Fitting a nanobody to a lysine-bearing loop and an aromatic patch

This site asks a binder to do two kinds of chemistry side by side. A loop presents two lysines and exposed backbone, which need polar partners to replace the water they lose on binding, while neighboring helices offer aromatic and aliphatic side chains. The target is an exodeoxyribonuclease X-like C-terminal domain-containing protein from Oomycota, and the binder is a nanobody. All structures and binding outcomes here are computed, not measured.

Target sequence: MSNILTFGKYKNQTIEEVYGKDVQYARWLRPQDILIGSKPDIKQFLEDKFKDSDNSYLMTWGKYKNHTIKWIHTTDKAYFQWLQKNDYVAKNCPKLKEALDTIDA

Starting nanobody: QLQLVESGGGLVQPGGSLRLSCEASGSTISDDDMAWYRQAPGKQRELVAWINDDGTPLYADSVKGRFTISRDNAKNTVYLQMNSLRPEDTAIYYCAAQDKDLPGPMDHWGKGTPVTVSS

In silico complex, binder last:
């Protein structure tokens, strides 16, 4: 019926607009029955966009911003390995480091 | 920087009540949607209650009719009134805020206040 959000920081915006500007928000929103359980058009859009997606760590910077590390592991293994060995990641991104190490375990 | 501090948790018998408070500092929350999450031992953190900037609430089915979220923008505070508590409500309860100026879902989190419901 409606693709317009009635809550949160993107209130009065369409889910298409939100997906285009803030994929992390859209991915988080997909399972939130509290917020979208009564909004079948939003639910359908998110299911269509994320049906083949995984739930691993979502990159927020770099070459593959807005892609998951599992997707990167499959698609560009050299970049994944570079992230694993990256000094900045080891020092400043402990959640990312843990997630990278978990995939190779 | 916005900081959120929860209080009001504790030990209570089944059927009892608690009122949680989330006091914000460093920035006003009047324009932010606010939420309460909880995390039971061994489980993922889950959204329990949501309140829009205009005061409109939403609730998980498991707490409807028992929990009430409210806000007092003059005090920069959000509340969760929890009635008819059950052992399955035992969790650490977290206050969270969406910041309209930042990407991503929940941008600010408190450290949590523990709630134990046990006889």

Numbering is sequential along each chain, with no antibody scheme. Initially, the binder's CDR3 surrounds target Lys9, its Asp53 and Asp54 pair with target Lys11, and its Leu47, Trp50, Leu58 and Ala60 cover the patch formed by target Trp28, Ile34 and Leu35.

Round 1 tries Trp50→Tyr/Pro105→Phe, which, as far as predicted binding goes, is strongly detrimental. Both original residues rest against target Trp28, and Trp50 also meets target Leu35. The variant has no reliable pose. Shrinking one ring and enlarging the other may spoil the fit, but their effects cannot be separated.

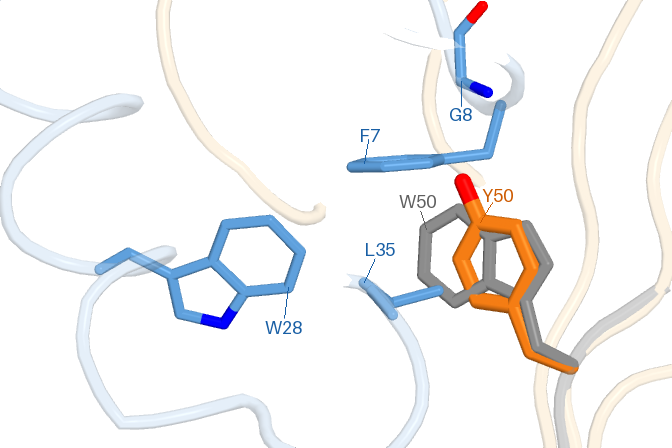
Trp50→Tyr overlaid on the earlier pose near target Phe7, Trp28 and Leu35, with the old side chain gray, the new one orange and target residues blue. Throughout, dashed lines are the polar contacts of just the one model drawn; some don't hold up in repeat predictions, and the text doesn't count them.

With Asp33→Trp in round 2, predicted binding goes down sharply. Asp33, in CDR1, lies against target Gly8 and hydrogen-bonds to its backbone. The model cannot settle on a placement for the variant, plausibly because an indole is too large for that close approach and cannot reproduce the carboxylate's bond.

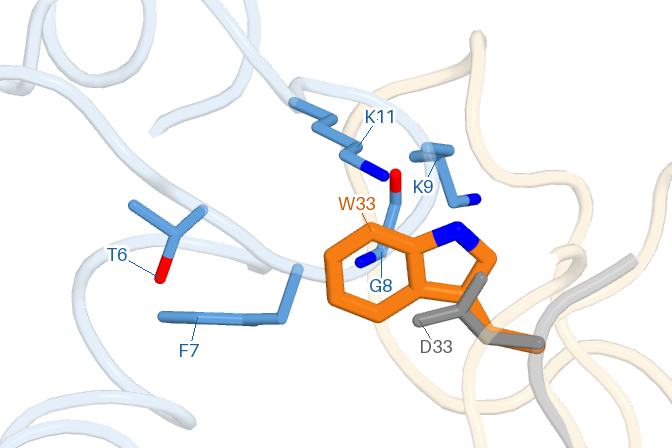
Asp33→Trp overlaid on the earlier pose, beside target Phe7, Gly8 and Lys9.

In round 3, our computational screen predicts that Asp33→Leu/Asp54→Trp greatly weakens binding. The pair removes the carboxylates that engage the target's Gly8 backbone and Lys11, and no convincing complex emerges. This fits a need for polarity at position 33, although the CDR2 substitution could contribute.

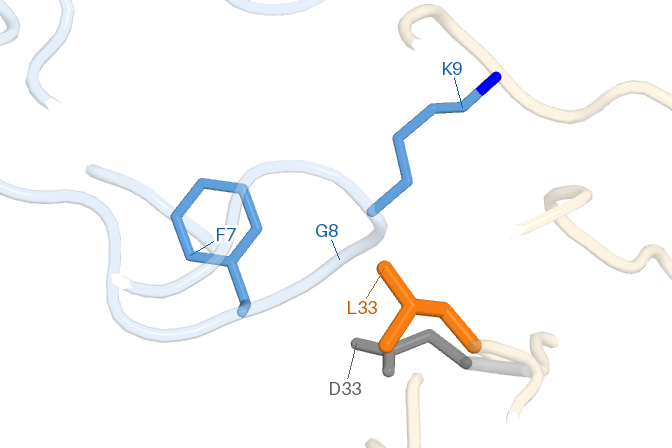
Asp33→Leu overlaid on the earlier pose, beside target Phe7, Gly8 and Lys9.

With Lys100→Ala/Pro105→Gly in round 4, the binder's modelled hold loosens. These CDR3 residues originally lean on target Lys9 and Trp28, respectively, and the variant's placement is uncertain. Both substitutions remove contact surface, and glycine may also make the loop more mobile.

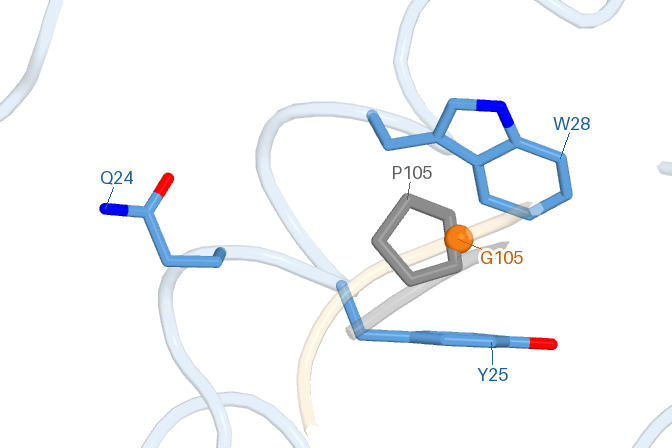
Pro105→Gly with target Gln24, Tyr25 and Trp28.

Round 5 puts Gln98→Tyr within CDR3, where it is predicted to strongly disfavor binding. Gln98 touches target Lys9 and Tyr25, hydrogen-bonding to the backbone of the first and the side chain of the second. Tyrosine yields no dependable pose, perhaps because its rigid ring cannot put a polar group in the same spot.

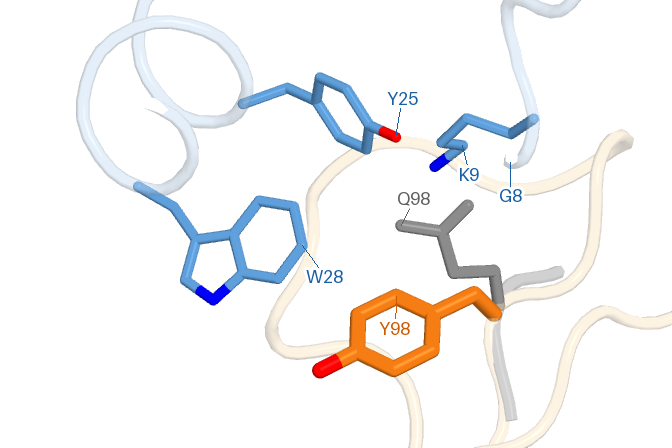
Gln98→Tyr with target Gly8, Lys9, Tyr25 and Trp28.

As far as binding the target goes, Gln98→Glu in round 6 is predicted to be beneficial. Glutamate has nearly the shape of glutamine, keeps both hydrogen bonds and now lies against target Gly8. Its charge probably suits the lysine-bearing loop. Elsewhere, binder Asp33 gains a salt bridge to target Lys11 as Asp54 loses one, binder Leu58 replaces Ala60 against target Ile34, and binder Asn52 loses its bond to the target's Thr6 backbone. This variant replaces the starting design as the running best.

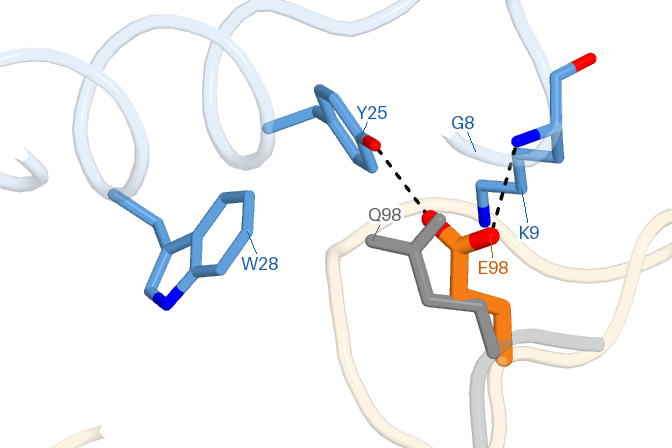
Gln98→Glu with target Gly8, Lys9, Tyr25 and Trp28.

Round 7 tests Lys100→Gln, and computed binding goes down. Lys100 only grazes target Lys9, whereas glutamine sits against it, and binder Asp107 gains a salt bridge to the same lysine. These apparently helpful contacts do not explain the decline.

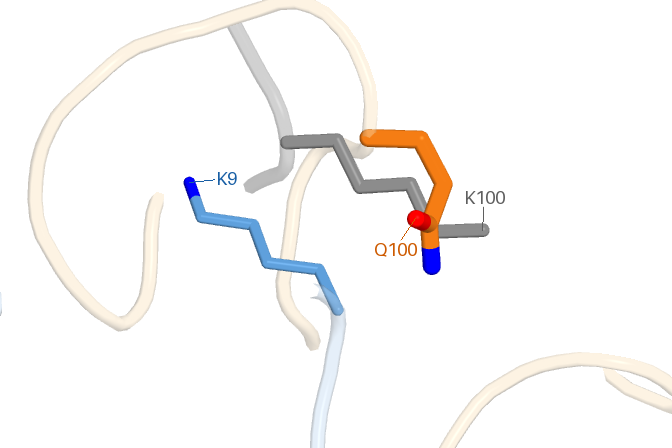
Lys100→Gln beside target Lys9.

For Asn52→Phe/Leu102→Val in round 8, the screen predicts much weaker binding. In CDR2, Asn52 lightly touches target Thr6, Phe7 and Lys11, while phenylalanine settles against Phe7. Valine preserves position 102's backbone hydrogen bond to target Lys9. However, binder Asp33 loses its salt bridge to target Lys11, and binder Leu58 leaves target Leu35, so the new aromatic contact may come at its neighbors' expense.

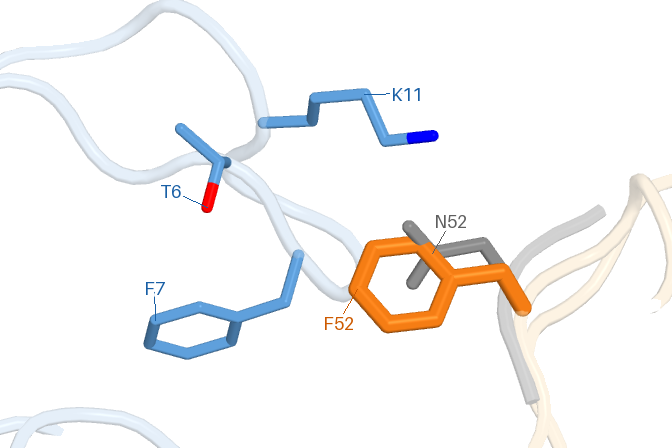
Asn52→Phe with target Thr6, Phe7 and Lys11.

With Pro105→Tyr in round 9, the predicted hold on the target slackens. Proline contacts both target Tyr25 and Trp28, while tyrosine keeps only Trp28. Binder Asn52 regains its bond to the target's Thr6 backbone, apparently without compensating. A compact residue seems to fit these two rings better than another aromatic does.

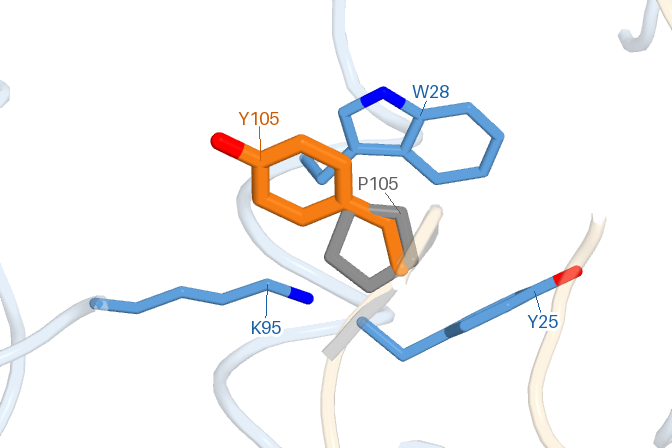
Pro105→Tyr near target Tyr25, Trp28 and Lys95, with the old binder overlaid on the new pose.

Round 10 introduces Leu58→Lys/Pro103→Leu within the binding region, and the pair is predicted to favor binding. In CDR2, lysine keeps leucine's contacts with target Ile34 and Leu35, presumably through its hydrocarbon stem. In CDR3, Pro103 only skims target Lys9 and Asp22, whereas leucine rests on Asp22. The bond from binder Asn52 to the target's Thr6 backbone also returns. Neither substitution can be credited alone, and both join Glu98 in the running best.

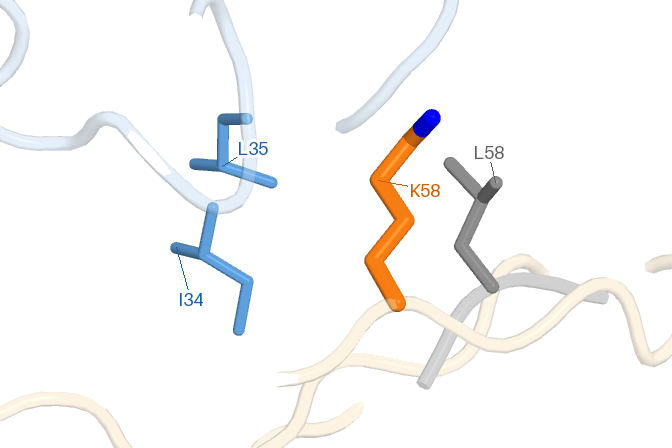
Leu58→Lys with target Ile34 and Leu35.

For modelled binding, Asn52→Thr in round 11 is highly detrimental. Asparagine's hydrogen bond to the target's Thr6 backbone gives way to a glancing contact with target Phe7. Threonine is polar too, but it is shorter and branches near the backbone, so its hydroxyl probably cannot reach the same partner.

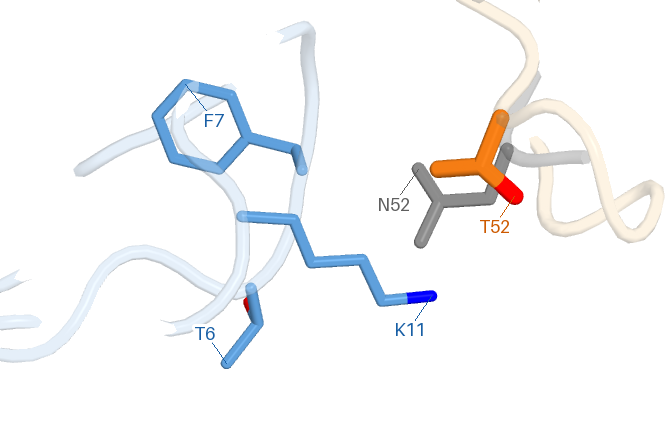
Asn52→Thr with target Thr6, Phe7 and Lys11.

Round 12 tries Leu103→Pro/Pro105→Gly, and predicted binding stays roughly put. Leu103's packing against target Asp22 and Pro105's against target Tyr25 and Trp28 both fade to light touches. The contacts do not explain why this costs so little, but neither side chain appears indispensable in this combination. The running best keeps Leu103 and Pro105.

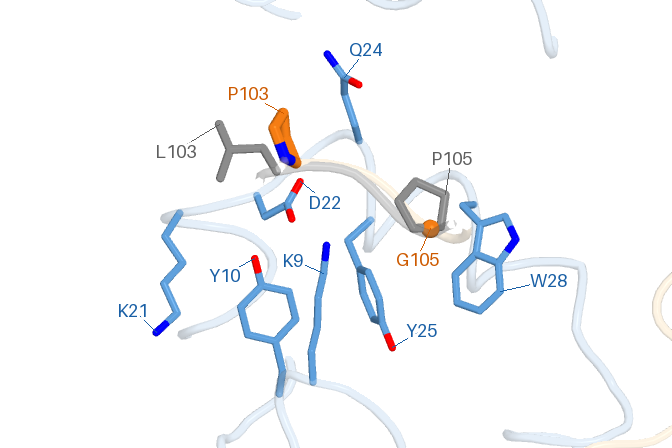
Leu103→Pro/Pro105→Gly with target Lys9, Asp22, Gln24, Tyr25 and Trp28.

In round 13, the screen predicts that Glu98→Ile/Leu103→Asn weakens binding severely. Isoleucine cannot make glutamate's hydrogen bonds to target Tyr25 and the Lys9 backbone, and asparagine replaces the leucine lying on target Asp22. No trustworthy pose results. Since position 103 has already accommodated proline, position 98 is the likelier cause, though it is not isolated here.

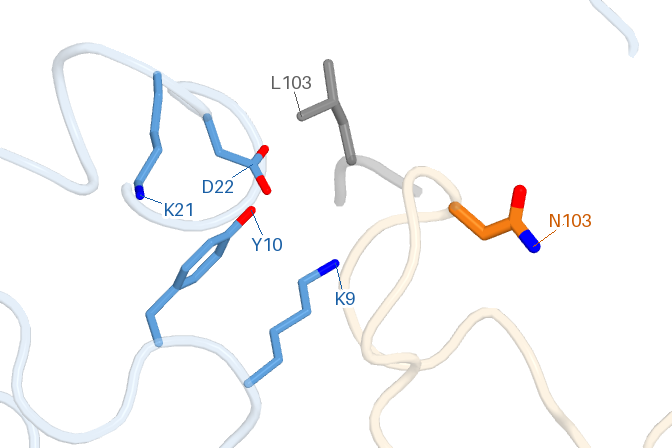
Leu103→Asn overlaid on the earlier pose, near target Lys9, Tyr10, Lys21 and Asp22.

With Trp50→Val/Asp99→Tyr in round 14, the computed hold loosens drastically, leaving no well-defined complex. Trp50 spans target Phe7, Trp28 and Leu35, an area valine is unlikely to cover. Asp99 bonds to target Lys9 through its own backbone, which tyrosine could do in principle, but losing a negative charge near that lysine may also matter.

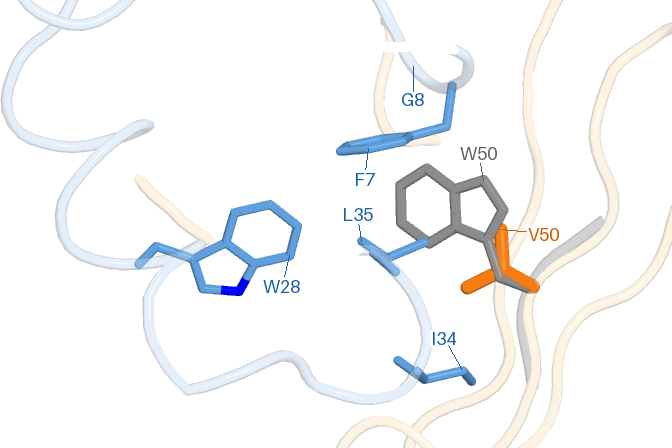
Trp50→Val overlaid on the earlier pose, near target Phe7, Trp28, Ile34 and Leu35.

Round 15 places Thr56→Ser/Asp107→Asn within CDR2 and CDR3, where the pair is expected to favor binding. Position 56 has no persistent target contact before or after, and position 107 only brushes target Lys9 in either form. The contacts therefore leave the gain unexplained. Both substitutions enter the running best.

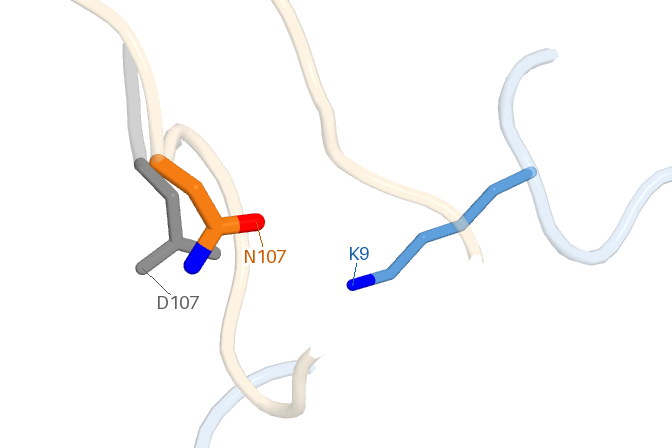
Asp107→Asn near target Lys9, with the old binder overlaid on the new pose.

As far as predicted binding goes, Glu98→Leu/Leu103→His in round 16 is very detrimental. The variant cannot be placed with confidence. Histidine replaces the leucine against target Asp22, while position 98 again loses the group that bonds to target Tyr25 and the Lys9 backbone. Although two positions change, the result agrees with tyrosine and isoleucine in suggesting that position 98 needs a slender hydrogen-bond acceptor.

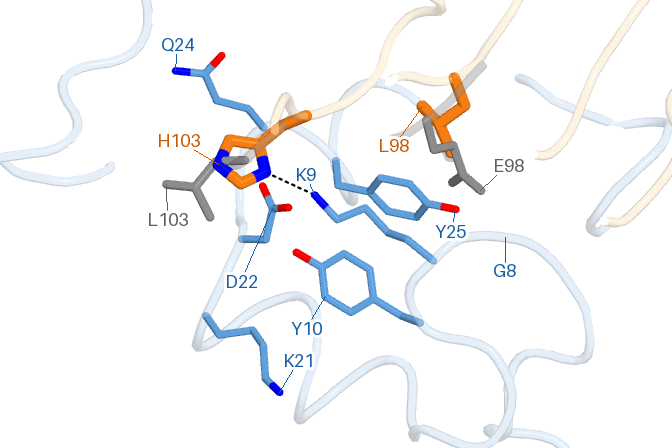
Glu98→Leu/Leu103→His with target Gly8, Lys9, Asp22 and Tyr25.

Round 17 tests Pro105→Lys/Asn107→Lys, and expected binding falls steeply. Pro105 lies against target Tyr25 and Trp28, and Asn107 just reaches target Lys9, while the variant finds no reliable pose. Two added positive charges may repel that lysine, and a long side chain at position 105 may also crowd the rings.

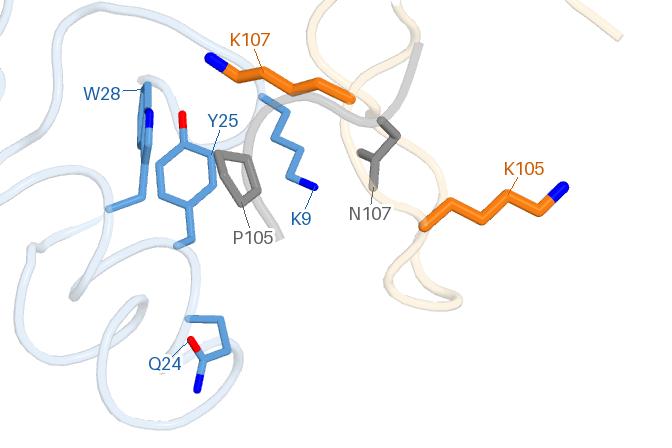
Pro105→Lys/Asn107→Lys overlaid on the earlier pose, near target Lys9, Gln24, Tyr25 and Trp28.

The best design overall comes from round 15 and carries Thr56→Ser/Leu58→Lys/Gln98→Glu/Pro103→Leu/Asp107→Asn. It is predicted to bind far better than the start, with a confidently modelled interface in which binder Tyr37 and Met106 also engage target Trp28.

Final sequence: QLQLVESGGGLVQPGGSLRLSCEASGSTISDDDMAWYRQAPGKQRELVAWINDDGSPKYADSVKGRFTISRDNAKNTVYLQMNSLRPEDTAIYYCAAEDKDLLGPMNHWGKGTPVTVSS

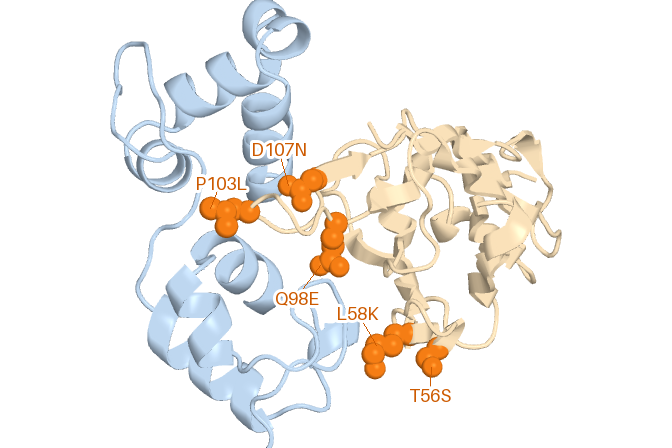
The final complex, with the target pale blue, the binder pale orange and side chains that differ from the start as orange spheres.

Against the target's loop, the predictions favor polar side chains of matching shape and reach. The clearest cases are binder Glu98, bonding to target Tyr25 and the Lys9 backbone, and binder Asp33 and Asn52, bonding to the target backbone at Gly8 and Thr6. Binder Asp53 pairs with target Lys11, and the CDR3 backbone holds target Lys9. Against the helical patch, the favored binder keeps a broad aromatic at position 50, a compact residue at 105 and a long side chain such as lysine at 58, although positions 50 and 58 are tested only in pairs. The predictions argue against bulky or nonpolar replacements at binder positions 33, 52 and 98, shortening Asn52, shrinking Trp50, enlarging Pro105, and adding lysines to CDR3 near target Lys9.